Q: The target is the head-to-tail stopper: MSMIDRFFVWPIIVERHLGGNARGKSFAVPDTSLKAKVTIGRELITDADGREVVTTARISLPVGTPRIPAESLVTLPDRFGGSKVRVVAEAVRDSGRPALPKFYRLDLS

The starting binder is a nanobody, numbered sequentially rather than by an antibody scheme: QLQLVESGGGLVQAGGSMRLSCAASRNIADDLVGWHRQAPGKQRELVAKILGKSPDYADSVKGRFTISRDNTKNTVYLQMNSLKVEDTAVYYCAAYDFDEDKEYWGQGTQVTVSS

The two are predicted to dock like this:
């Protein structure tokens, strides 16, 4: 158990992106088993396609969390607005240094 | 931005005690804060870290050093008891900002333990 696991307390609903076409996108059944750290705030980032996107939130999850690729949907708790937001970017943060934590980060729009 | 300023270092005799302070320029209650040290000719090593109320220590200092925090003063402390000559080093405060994914360092304070 990592020291930062104490911050993964907010239940979220995740619909993992499976693919898309001109008629729309398909998603896996909702995963309601996850808890995350939620940070609200605007940030300008570059997404995986090289486009600039203004994010509205970030979430952090344990490293072992099954992948949540870009275009997946995340429903945040009502206290954060309750909105369904889109995953813009995903990354595992691991410096390799024992003094620092490692975690799975999603940037949301 | 986060600025960290260490204080409290100096000269102390073996067996003595000393308290280091790390004052932060903002609230650090949600940051992972640690004390590191670097003795001459050695690599910098983690001494103690704290997140929330949960401290963790290097084996070489367990039972002798205590890390603590006062969130009303944005300050983290390192209480060092039963000091040994091998504790002589420059001590650095570091804070990891989880939201920014960024680490900040102070300039260090010298601790010298004489026999």
């Amino acid at each position: 158990m990592s020291m930062i696991d104490r911050f993964f307390v907010w239940p979220i609903i995740v619909e993992r992106h499976l693919g898309g076409n001109a008629r729309g996108k398909s998603f896996a059944v909702p995963d309601t088993s996850l808890k995350a750290k939620v940070t609200i705030g605007r940030e300008l980032i570059t997404d995986a396609d090289g486009r600039e996107v203004v994010t509205t939130a970030r979430i952090s999850l344990p490293v072992g969390t099954p992948r949540i690729p870009a275009e997946s949907l995340v429903t945040l708790p009502d206290r954060f607005g309750g909105s369904k937001v889109r995953v813009v970017a995903e990354a595992v943060r691991d410096s390799g240094r024992p003094a620092l934590p490692k975690f799975y980060r999603l940037d949301l729009s | 931005q986060l600025q960290l300023v260490e204080s409290g270092g100096g000269l102390v005799q073996a067996g003595g005690s000393m308290r280091l302070s790390c004052a932060a320029s903002r609230n650090i209650a949600d940051d992972l804060v640690g004390w590191h040290r670097q003795a001459p000719g050695k690599q910098r090593e983690l001494v103690a870290k704290i997140l929330g109320k949960s401290p963790d220590y290097a084996d070489s200092v367990k039972g002798r050093f205590t890390i603590s925090r006062d969130n009303t003063k944005n300050t983290v402390y390192l209480q060092m008891n039963s000091l040994k000559v091998e504790d002589t080093a420059v001590y650095y405060c570091a804070a990891y900002d989880f939201d920014e994914d960024k680490e900040y360092w102070g300039q260090g304070t010298q601790v010298t333990v004489s026999s």

Where do they meet?

A: The nanobody covers nonpolar target residues, including M3, I4, F7, L100, P101 and F103, while its CDR3 acids face target K37, R93 and R97. All structures and outcomes here come from computation, not laboratory measurement. Each candidate is compared with the reference, the best design so far.

Q: What does D101F do in the binder's CDR3?

A: Predicted binding is much weaker. The aspartate forms a salt bridge with target R93, which phenylalanine cannot do. That loss may be why the candidate has no reliable placement.

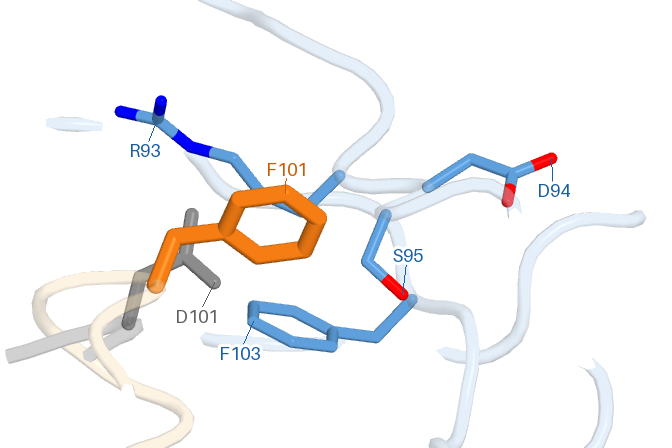
D101F near target R93 and F103, with the old side chain gray, the new one orange and target residues blue. These views use one predicted model apiece and draw its polar contacts as dashes; the discussion ignores those that don't recur across predictions.

Q: And E103M, in the same loop?

A: The modelled interface deteriorates sharply, leaving the pose uncertain. Binder E103 pairs with target R97 and rests against L100. Methionine could supply nonpolar contact, so the missing charge is the likelier problem.

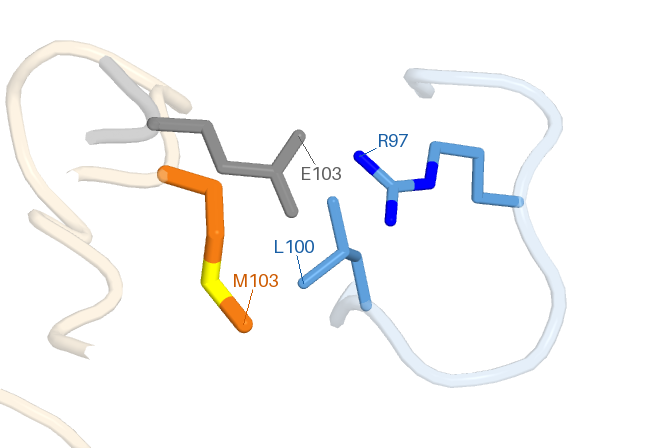
E103M beside target R97 and L100.

Q: How does S54D+D101E fare?

A: Predicted binding is stronger, and this becomes the reference. Binder E101 keeps the bridge to target R93, adds one to R105 and contacts F103, although the binder loses two backbone hydrogen bonds to R105 and a contact with L100. In CDR2, D54 only grazes target M3 and R6. Glutamate's longer reach plausibly helps, but the two mutations are not separated.

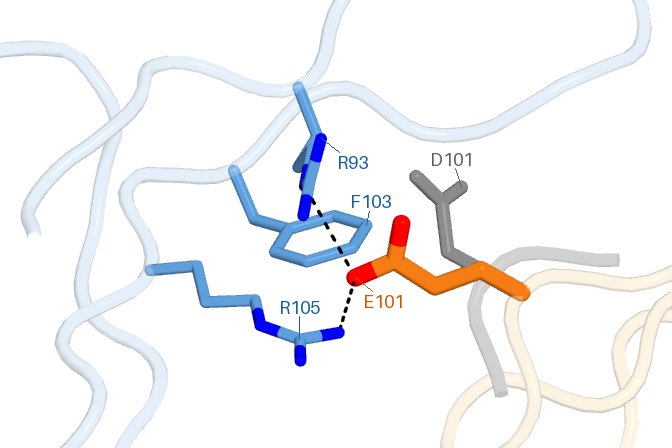
D101E with target R93, F103 and R105.

Q: What about K49I in CDR2?

A: It greatly weakens predicted binding, and no dependable pose emerges. The lysine lies against target M3 and hydrogen-bonds to the backbone of P98. Isoleucine's shorter, branched side chain cannot donate that bond.

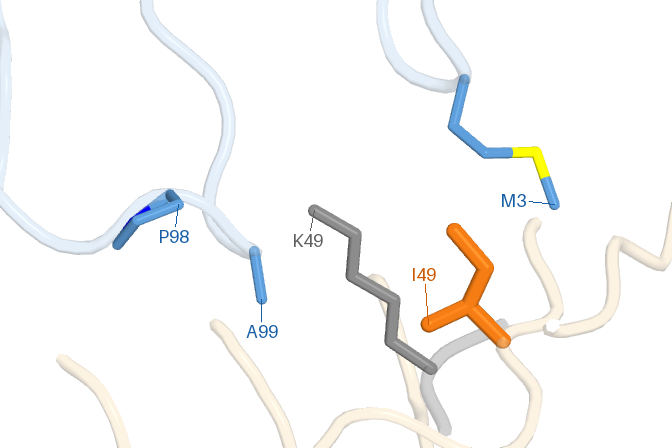
K49I near target M3, P98 and A99.

Q: What happens with Y96T+F98P?

A: The modelled interface deteriorates severely, with no clear placement. In CDR3, Y96 covers target L100 and P101, while F98 nestles among target I4, F8, K37, S60 and F103. Both rings disappear, and proline may also distort the loop, so neither mutation can be singled out.

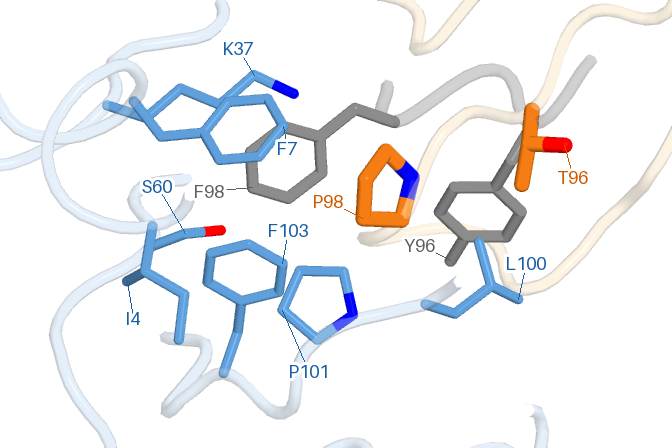
Y96T+F98P among target I4, K37, L100, P101 and F103.

Q: And Y96F?

A: The modelled interface improves, and F96 joins the reference. The ring still meets target L100 and P101, a nonpolar surface that may suit it better without the hydroxyl. Elsewhere, binder framework residue L46 gains contact with target P98, and binder L32 loses target M3.

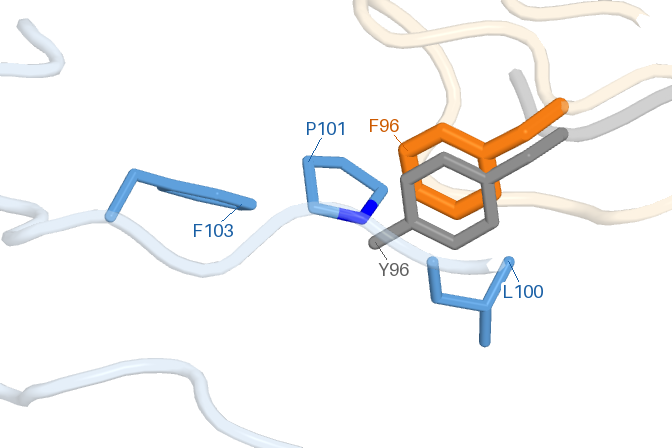
Y96F against target L100, P101 and F103.

Q: What does K49S give?

A: Much weaker predicted binding. Serine only brushes target M3 and lacks the bond to P98. Binder D30, L46 and F98 also lose contacts with target F7, P98 and I4, respectively. Since nonpolar and small polar replacements both suffer, this position seems to need lysine's length and donor tip together.

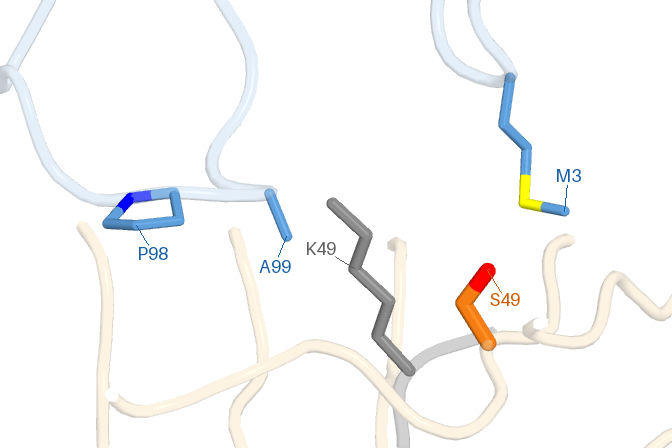
K49S near target M3, P98 and A99.

Q: How about D30F+G52E?

A: Predicted binding weakens. In CDR1, F30 keeps contact with target F7 but gives up the salt bridge that D30 makes to target R6 in the reference. In CDR2, E52 forms its own bridge to R6. The exchange does not pay off, though the cost could lie in either mutation, including the loss of glycine's flexibility.

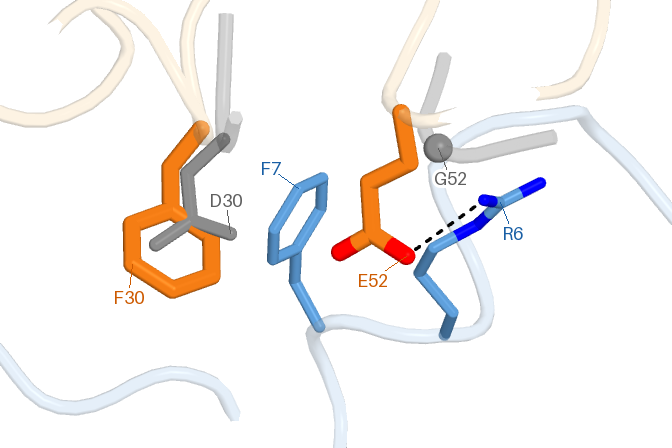
D30F+G52E beside target R6 and F7.

Q: And F98Y+E101V?

A: This candidate is predicted to bind far more weakly, and its pose is unresolved. Tyrosine brings a hydroxyl to a ring surrounded by target I4, F7, F8 and F103, while valine removes the charge pairing with target R93 and R105. Either could hurt.

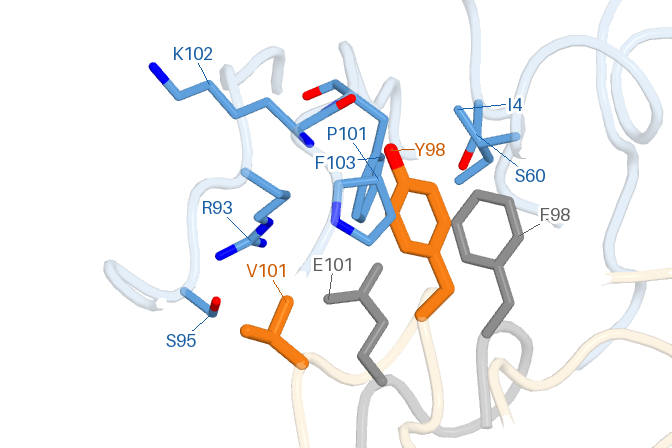
F98Y+E101V with target I4, S60, R93 and F103.

Q: What comes of A29I+L32I in CDR1?

A: Predicted binding strengthens, and both mutations carry forward. Binder position 29 has no consistent target contact before or after. I32 keeps target P101 but drops the contact L32 has with L100. These contacts do not explain the gain.

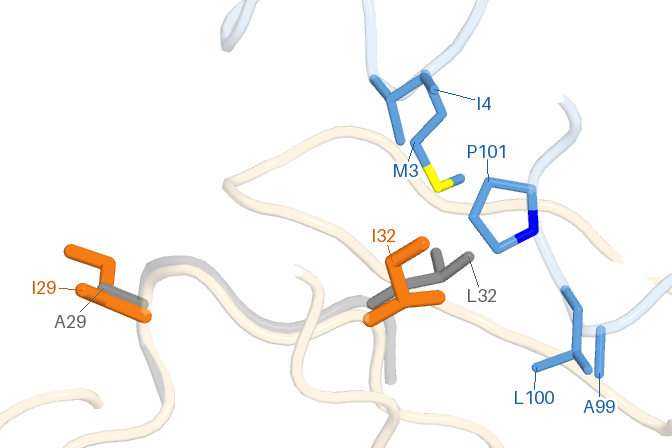
A29I+L32I with target M3, L100 and P101.

Q: What does F98I do?

A: The modelled interface deteriorates. Isoleucine retains target I4 and F7 but no longer reaches K37 or F103. Being hydrophobic is apparently not enough, and the broad ring may be needed to span both sides of this patch.

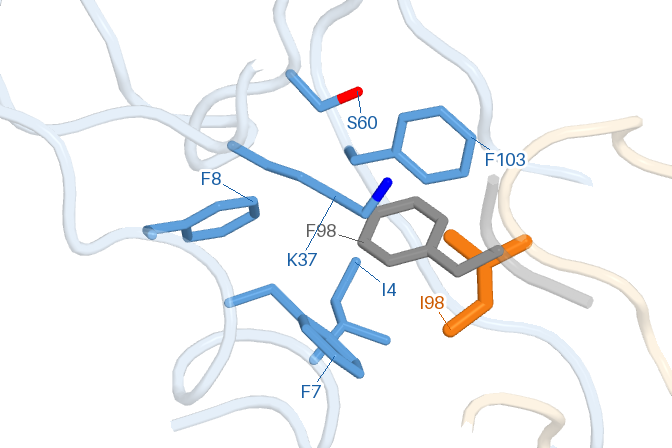
F98I among target I4, F7, K37 and F103.

Q: And E103D?

A: Predicted binding is far weaker. Aspartate still bridges to target R97, but binder L46 loses target P98 and binder L51 loses target I4. Perhaps holding the bridge with a shorter side chain shifts the nanobody, at the expense of packing elsewhere.

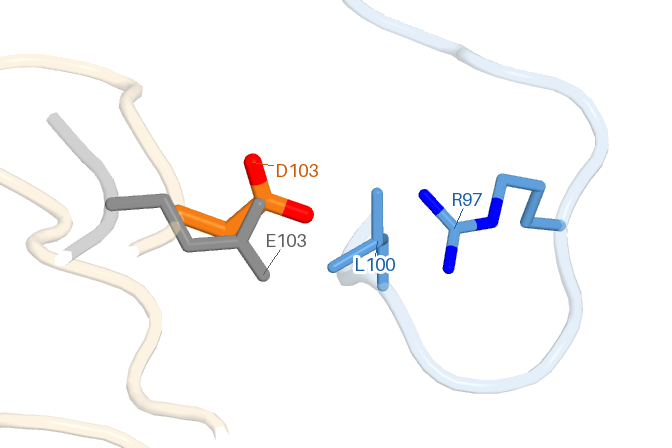
E103D beside target R97 and L100.

Q: How does D54S+E101D compare?

A: Restoring these two starting residues weakens predicted binding. Binder D101 pairs with target R93 but loses R105 and F103, while binder position 54 stays marginal. New contacts from binder F96 to target F103 and binder F98 to target S60 do not compensate. This again suggests that the longer acid matters, without isolating it.

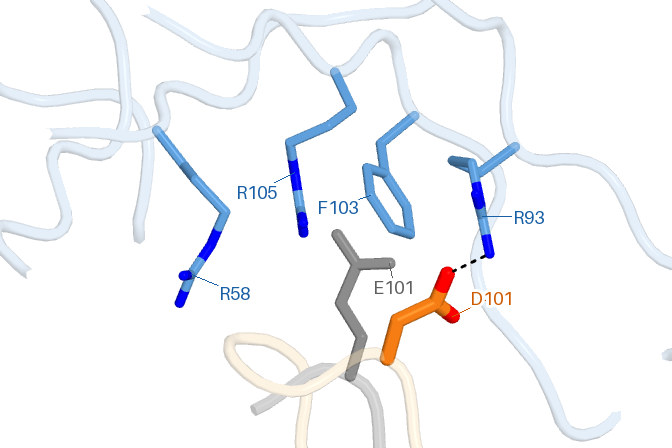
E101D with target R93, F103 and R105.

Q: What about P55T+E101G?

A: The modelled interface deteriorates greatly, and no trustworthy pose remains. P55, in CDR2, only skims target M3, though it may shape its loop. Glycine removes the side chain bridging target R93 and R105. Both changes could contribute.

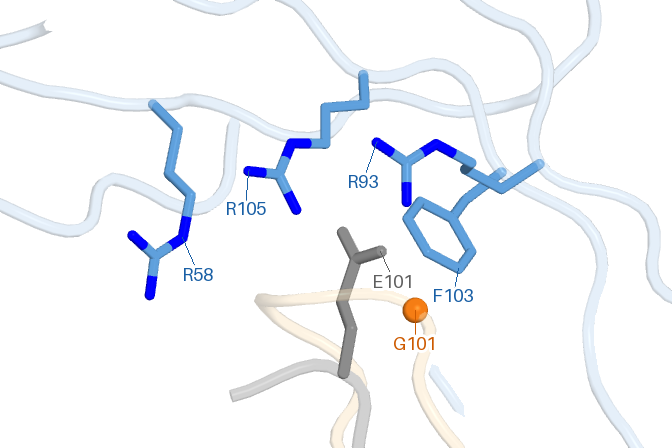
E101G near target R58, R93, F103 and R105.

Q: And L51Q+E101Y?

A: Much weaker binding is predicted, with the binder's placement in doubt. L51, in CDR2, sits against target M3, I4, R6 and F7, a largely nonpolar patch that probably suits glutamine poorly. Tyrosine also cannot replace the salt bridges of binder E101, so the causes are entangled.

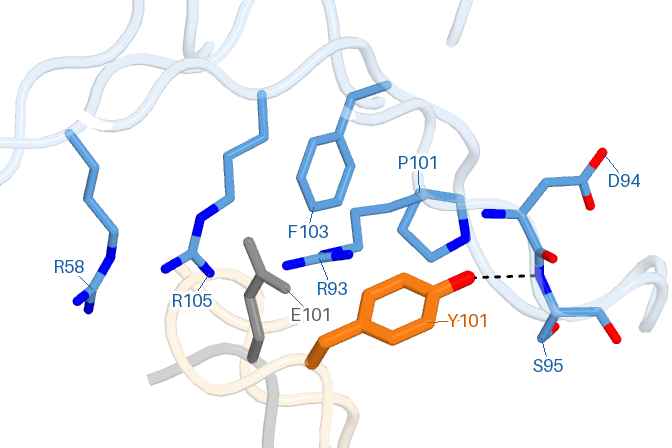
E101Y near target R93, P101, F103 and R105.

Q: What does E101V do alone?

A: Predicted binding becomes far weaker, without a reliable pose. Valine has neither the charge nor the reach to pair with target R93 and R105. This mutation is enough to cause a large loss, so the earlier F98Y+E101V result says little about F98Y itself.

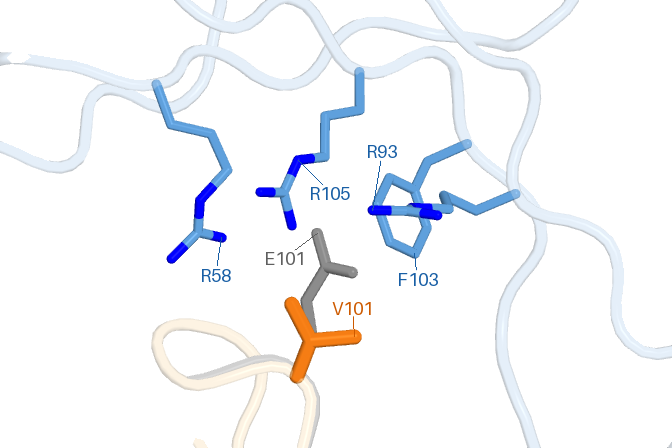
E101V laid onto the reference's pose, with target R58, R93, F103 and R105.

Q: Which design is best overall?

A: The one carrying A29I+L32I+S54D+Y96F+D101E: QLQLVESGGGLVQAGGSMRLSCAASRNIIDDIVGWHRQAPGKQRELVAKILGKDPDYADSVKGRFTISRDNTKNTVYLQMNSLKVEDTAVYYCAAFDFDEEKEYWGQGTQVTVSS

Its predicted binding is much stronger than the starting design's, and its interface is modelled with moderate confidence.

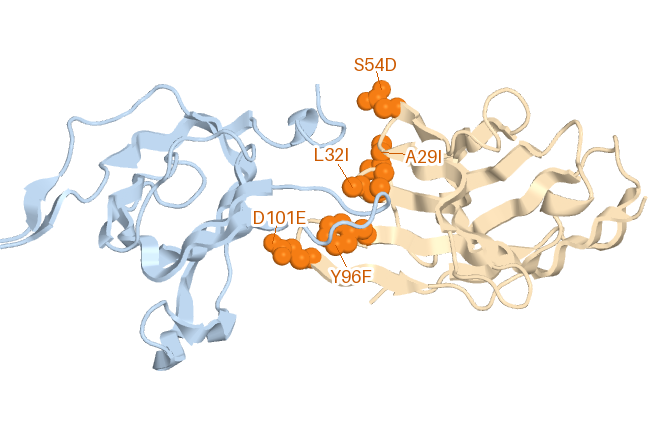
The final complex, with the target pale blue, the binder pale orange and side chains that differ from the start as orange spheres.

Q: So what does this target want from a binder?

A: The predictions favor an acidic CDR3 with the right reach: glutamate at 101 for target R93 and R105, and glutamate at 103 for target R97. Binder D99 also pairs with target K37, though no candidate varies it.

For the nonpolar surface, they favor binder F96 over target L100 and P101, and binder F98 spanning target I4, F7, K37 and F103. In CDR2, K49 supplies a long hydrogen-bond donor to the backbone of target P98. Binder L51 covers the patch around target M3 and F7, although its contribution is not isolated.

They argue against removing or shortening the acids at binder positions 101 and 103, replacing K49 with a shorter side chain, or trading the F98 ring for a smaller hydrophobic group.